Designing a minibinder against a Bacteroidota pyrophosphokinase

A leucine on a strand near the target's N-terminus offers a binder two things at once: a backbone to hydrogen-bond with and a greasy side chain to cover. The target is 2-amino-4-hydroxy-6-hydroxymethyldihydropteridine pyrophosphokinase from Bacteroidota, and the binder has 80 residues. All structures here, and all verdicts on whether binding rises, falls or holds, are computed rather than measured.

Target sequence: MIDKGLKVALHTVYLSLGSNIGNRKRNMRDAVRYLEANVGTVLRQSDLLETEPWGFASPNLFINMCVCIETPLLPQQLLEVTQAIERKMGRTEKSVGEQYADRIIDIDILLYDSLQIDEPNLQIPHPFMHERDFVMIPLRQILK

Starting binder: DEEVDFILEGPTANVVVAGWKVKILKELDEETGLTILTFDVQGVPFVLETPAWNVRIVVKKEGNELDIDVYDLDKEAANQ

Predicted starting complex, target first:
Amino acid sequence: MIDKGLKVALHTVYLSLGSNIGNRKRNMRDAVRYLEANVGTVLRQSDLLETEPWGFASPNLFINMCVCIETPLLPQQLLEVTQAIERKMGRTEKSVGEQYADRIIDIDILLYDSLQIDEPNLQIPHPFMHERDFVMIPLRQILK
Amino acid sequence: DEEVDFILEGPTANVVVAGWKVKILKELDEETGLTILTFDVQGVPFVLETPAWNVRIVVKKEGNELDIDVYDLDKEAANQ
């Protein structure tokens, strides 16, 4: 006979990852590994999308992708963990220079279940995501 | 595995259910006499209180939930 029961809700979240400095493909793989270790189960990943600001073959080209993760983290907890991952990856570059550290990896929360959140430090769905091809193209690959 | 079913032999256990790491800690609250079970799911703690010290724990993934059931082995032993 059951003495006590507990149900842990697991949430479906979508994140946008971006990198435009250093070994960008490695940065993306490392970010996914940190997410698997600290956020939850990665259910789906998009292809990488490379965009050029103006012209070709700049070392500052962006690579973007989206991931879908199942997580027990609440929205503010998720934000804290993604920011910690950004700092850990950017902290190595901040030992060299602050501007470079800010661009090694960006992790943005796009969607959290079907919630709408509008807090000073957290807006979900992410503002203007629908107007950004570097977000929407990879996101459409993994949306269900 | 979508389910793990075990007797908690010591104060801690680590299990993996459908890819989810669950760390379990059993403590006695000496003020209340209750057992405090903490289930850490990927760094997020969830707490149960029970009078039972000897417990069987079943953790299973069902849809978008991890279901954790705790069985009182002391009551089961007393009935036999």

That leucine is target L10. Binder residues 64 to 70 run alongside it and the preceding target residues, pairing backbone to backbone, while binder V41, Q42 and V44 gather around target P72. Mutations always refer to the binder. Each design is built on and compared with the current lead, initially the starting binder.

Is Q42N with L66M deleterious to binding? Prediction: yes, it is deleterious. Binder loop residue Q42 rests on target P72, but the shorter asparagine only grazes other residues nearby. Binder M66 keeps the backbone bond to target V8 and loses the packing on L10. Either loss could account for the decline.

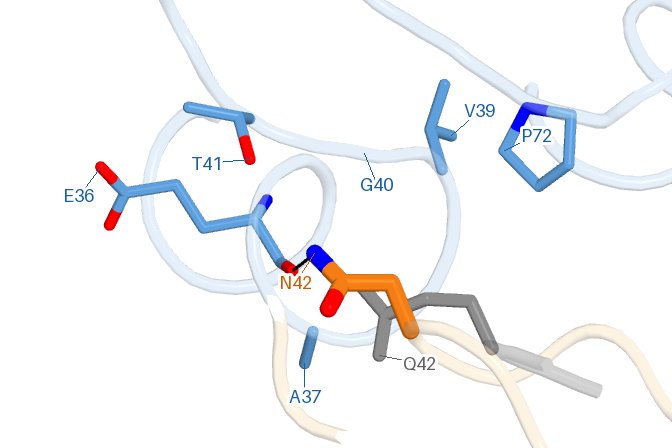
Q42N near target E36, A37, G40, T41 and P72, with the old side chain gray, the new one orange and target residues blue. Only one of the repeated predictions is pictured each time, with dashes for its possible hydrogen bonds; the text goes by what most predictions agree on, which may be fewer bonds.

If only improved binders are worth making, does K61E with E76K qualify? Prediction: it doesn't; binding drops sharply. Binder K61 lies against target L10 and forms a salt bridge with target E70. Glutamate does neither, and its charge may be repelled. Binder helix residue 76 gives up only a faint touch on target M1, making K61E the likelier cause.

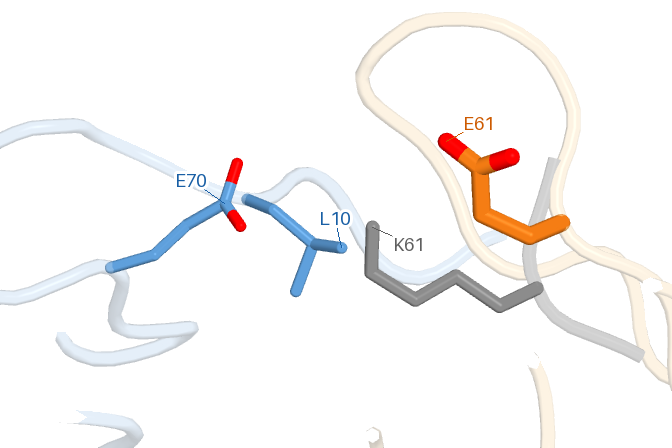
K61E beside target L10 and E70.

What do L66D and Y71M do to complex formation? Prediction: it is strongly disfavoured. In the current lead, L66 covers target L10 and Y71 lies on target M1 and I2. The variant cannot be placed reliably, so its contacts are unknown. Burying a charged aspartate against leucine would plausibly be costly, though Y71M may contribute.

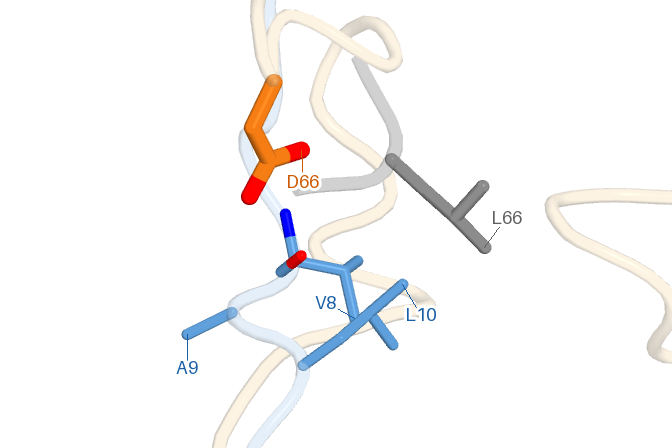
L66D laid onto the earlier design's pose, with target V8, A9 and L10.

Does V44W with V70E raise binding? Prediction: it doesn't; it lowers it. Binder W44 keeps target L73 but trades P72 for V81 and a hydrogen bond to the N38 backbone. Binder E70 preserves the strand pairing and adds a bond to the target K4 backbone, yet brings negative charge close to target D3. Repulsion or the lost proline contact may outweigh the additions.

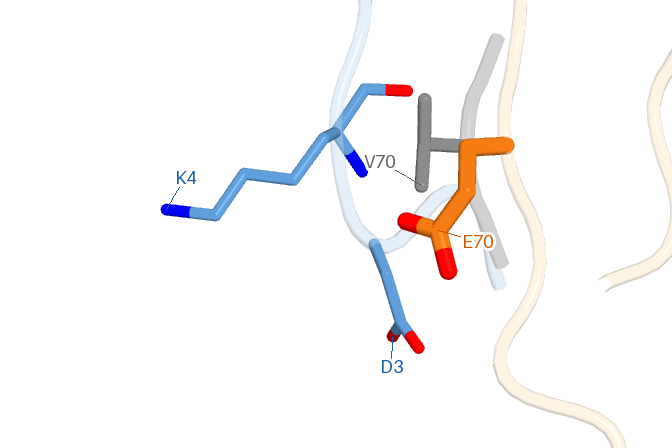
V70E beside target D3 and K4.

Would W20L with T50K hurt the binder's grip? Prediction: no, it would improve it. Binder W20 spreads over target L10, G40, T41 and E70 through P72, whereas leucine keeps just L10 and G40. Binder residue 50 moves its hydrogen bond from target D3 to the I2 backbone.

Elsewhere, binder A18 and G19 gain backbone bonds to target T41, and binder F39 meets target L6. Binder V70 loses its strand pairing, and binder D69 leaves target I2. The smaller leucine may let the adjoining loop settle closer, but neither mutation is tested alone. This design becomes the current lead.

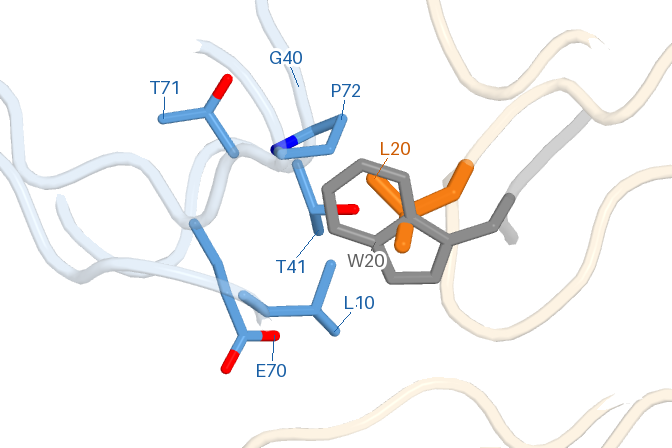
W20L among target L10, G40, T41, E70, T71 and P72.

Are K61S and D69M together harmful to binding? Prediction: yes, they are. Serine at binder position 61 appears too short to reach target L10 and has no charge to offer target E70, and both contacts vanish. Binder residue 69 merely brushes target G5 before and after, which again points to the missing lysine.

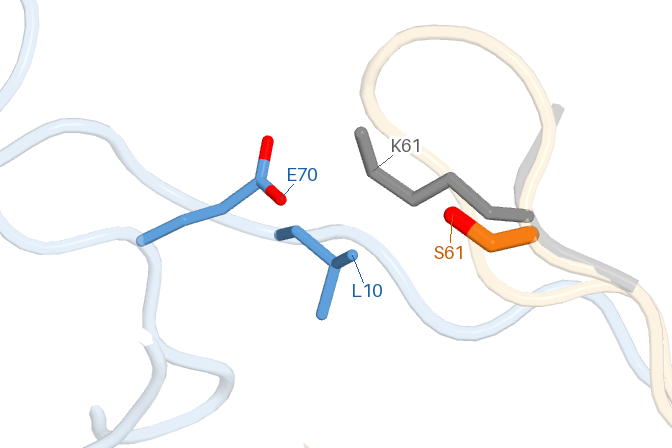
K61S with target L10 and E70.

On a budget reserved for improvements, does K21R with E65S earn a place? Prediction: no, binding is flat. Binder R21 bonds to the backbone of target E36 and leans on A37. However, binder S65 gives up the packing on target K7, and binder G19 loses its bond to target T41. Gains and losses may cancel, and the current lead stays.

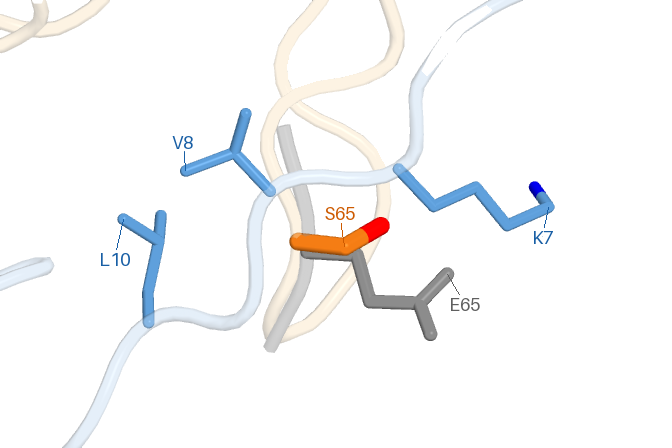
E65S near target K7, V8 and L10.

How does complex formation respond to V47L with N64L? Prediction: it is unaffected. Binder strand residue 47 hardly reaches target L6 in either form. Binder loop residue 64 holds target L10 through its backbone, which leucine supplies as well as asparagine does. Neither mutation is kept.

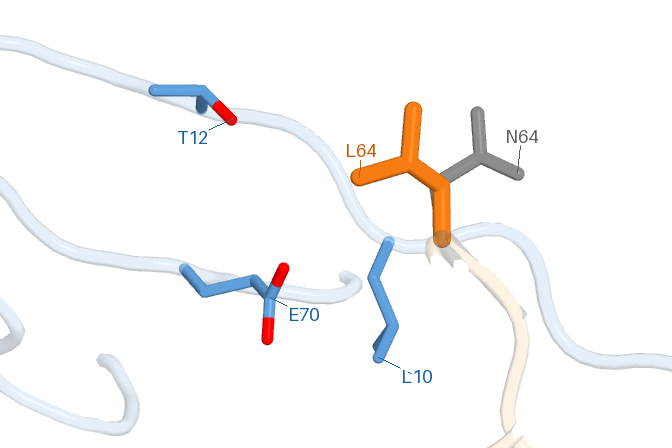
N64L near target L10, T12 and E70.

Do K50T and Y71F raise binding? Prediction: they do. Restoring binder T50 recovers the hydrogen bond to target D3. Binder Y71 only skims D3 in the current lead, whereas phenylalanine, lacking the hydroxyl, settles on the nonpolar target M1 and I2. Binder V70 also regains its backbone bond to target K4. Together the mutations seem to seat the target's N-terminus better, and this design becomes the current lead.

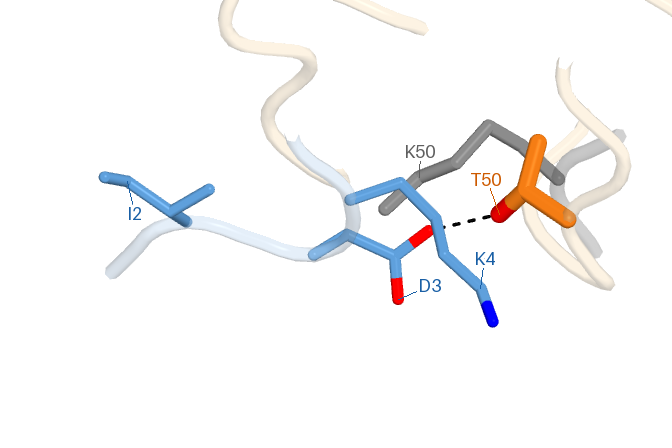
K50T beside target I2, D3 and K4.

Would E65Q with D67E loosen the binder's hold? Prediction: no, binding should hold steady. Both positions lie on the binder's pairing strand, by target K7. Glutamine preserves the packing on that lysine, while the longer acid at 67 loses the salt bridge, suggesting that this charge pair adds little. The current lead is unchanged.

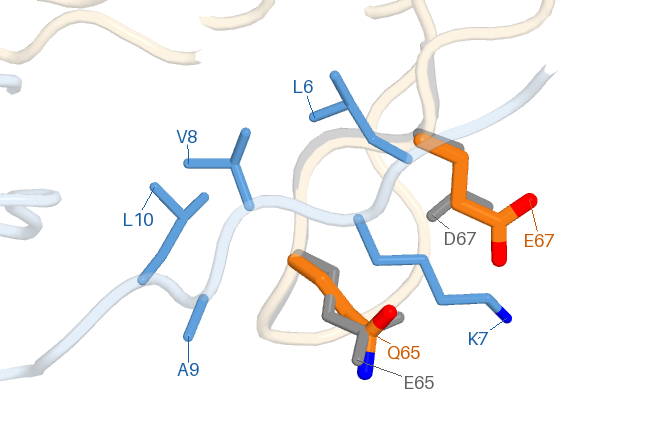
E65Q and D67E along target residues L6 to L10.

Is L20E with E65V deleterious to binding? Prediction: yes, severely. Binder E20 still touches target L10 and bonds to T41, but leaves G40 and sits near the like-charged target E70. Binder V65 maintains the packing on target K7, so the new acid is the stronger suspect.

The effects also spread. Binder A18 loses its bond to target T41, binder Q42 leaves target A37 and V39, and binder D72 nears the acidic target D3. A new contact between binder F46 and target P72 apparently cannot compensate.

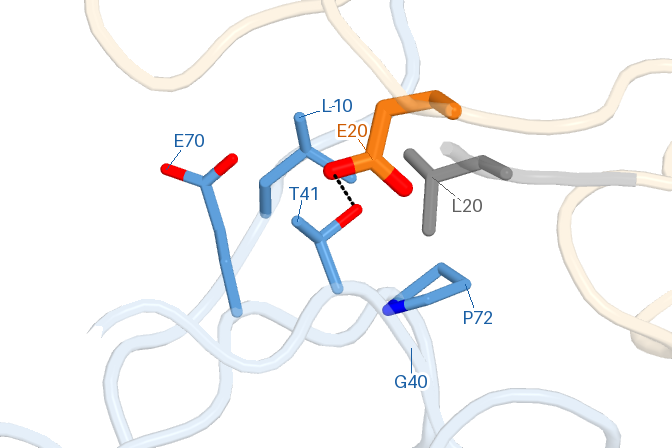
L20E among target L10, G40, T41, E70 and P72.

If only stronger binders go forward, does F39N with T50I qualify? Prediction: it doesn't; binding falls steeply. Isoleucine lacks the hydroxyl that binder T50 can offer target D3. Binder F39 has only a glancing contact with target L6, but a polar replacement could unsettle the binder's own sheet. No dependable model of the complex emerges, so both explanations are tentative.

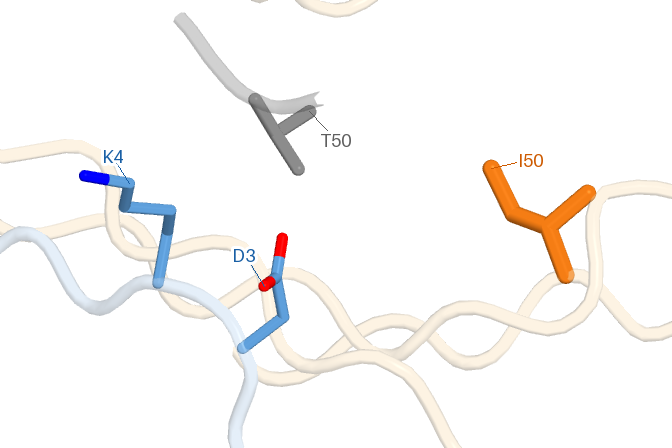
T50I laid onto the earlier design's pose, with target D3 and K4.

What effect do V44T and L66I have on complex formation? Prediction: it is disfavoured. Threonine resembles valine in shape but is polar, and binder residue 44 loses its snug fit against target P72 and L73. Binder I66 retains both the backbone bond to target V8 and the packing on L10, so V44T looks more responsible.

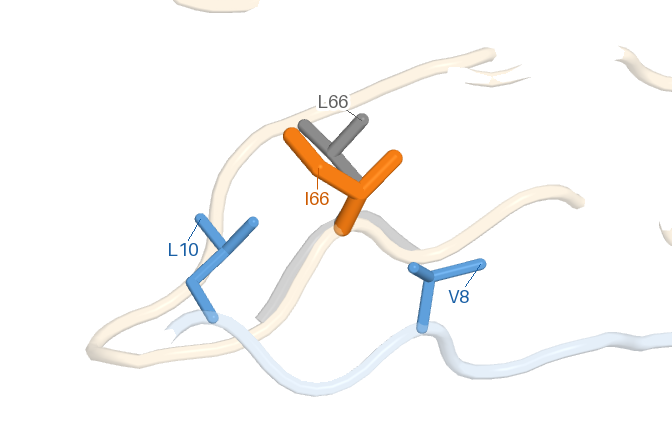
L66I beside target V8 and L10.

Does G19Q with V44I strengthen binding? Prediction: no, it weakens it greatly. In the current lead, G19 sits in a loop just touching target T41, and V44 fits against target P72 and L73. The loop may need glycine's flexibility, or isoleucine may crowd the patch. The variant's placement is too uncertain for contacts to settle the matter.

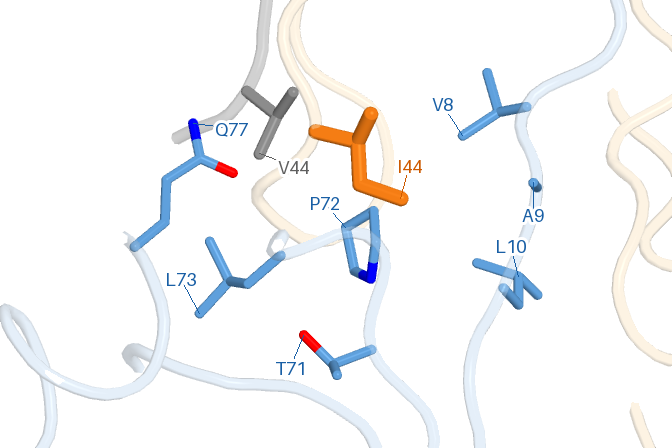
V44I laid onto the earlier design's pose, with target V8, L10, P72, L73 and Q77.

Would K21L with F46L hurt the grip on the target? Prediction: yes, it would weaken it. Binder F46 spans target L6 and V8, while leucine reaches only V8. Binder L66 and I68 also lose their packing on target L10 and L6, respectively, and binder D72 approaches the like-charged target D3. K21L removes only a light touch on target A37, suggesting that the aromatic ring supports this hydrophobic cluster.

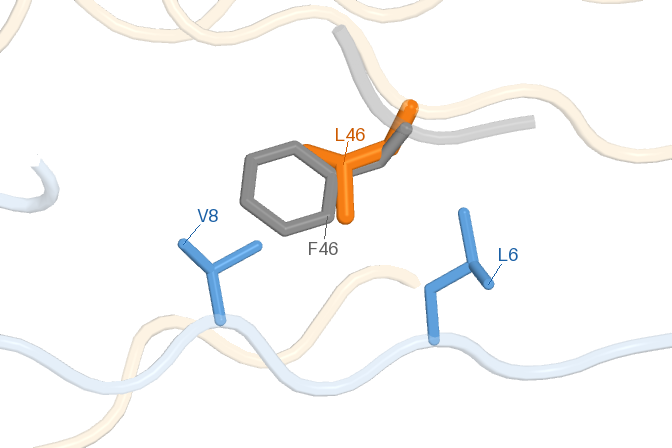
F46L beside target L6 and V8.

Is K60R with N64R detrimental to binding? Prediction: no, it is neutral. Binder residue 60 makes no lasting target contact either way. Binder R64 keeps the backbone bond to target L10 and adds a hydrogen bond to target T12 and a salt bridge with D113. Binder L66 meanwhile slips off L10, perhaps offsetting those gains. Neither mutation is carried forward.

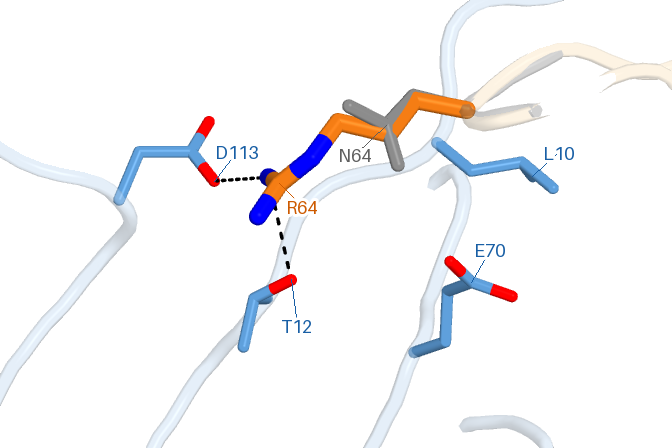
N64R with target L10, T12, E70 and D113.

With funds only for better binders, does V44T with V70I make the cut? Prediction: it doesn't; binding goes down. Binder I70 keeps its backbone bonds and adds packing on target K4, but binder T44 again sits loosely by target P72 and L73, and binder D72 nears target D3. Both designs containing V44T decline, which suggests that this patch prefers a nonpolar partner.

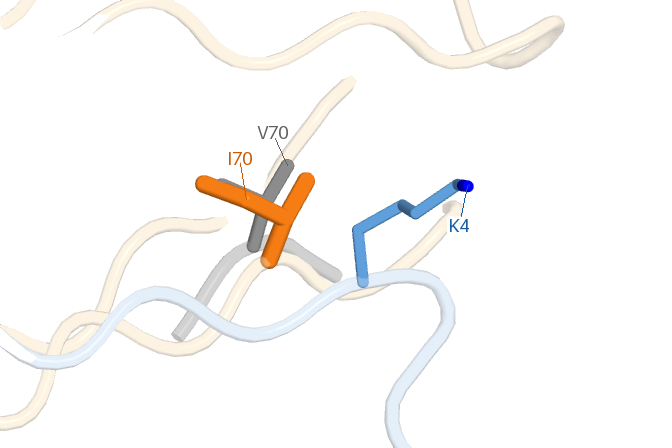
V70I beside target K4.

The best design overall is the one produced by K50T and Y71F. Because position 50 returns to threonine, it differs from the start only by W20L and Y71F, and it is predicted to bind far better than the starting binder.

Final binder: DEEVDFILEGPTANVVVAGLKVKILKELDEETGLTILTFDVQGVPFVLETPAWNVRIVVKKEGNELDIDVFDLDKEAANQ

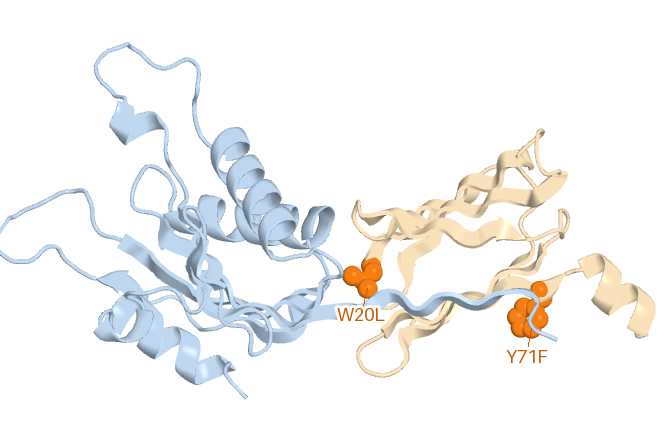
The whole final complex, with the target pale blue, the binder pale orange and the side chains changed by W20L and Y71F as orange spheres.

The predictions favour a binder that pairs its backbone, at positions 64, 66, 68 and 70, with the target strand from D3 to L10, and covers the nearby nonpolar side chains. Binder L20 and L66 cover target L10, and aromatic F46 joins L48 and I68 around target L6. A compact valine at 44 suits target P72 and L73, while phenylalanine at 71 suits target M1 and I2.

Among polar contacts, the predictions favour binder K61 opposite target E70, threonine at 50 for target D3, and glutamine at 42 reaching target A37 and P72. Binder positions 47, 60, 64, 65 and 67 tolerate at least some change. The predictions argue against acids at binder positions 20, 61, 66 and 70, against polarity or extra bulk at 44, and against replacing G19 or F39. Since the mutations all come in pairs, these single-position preferences remain inferences.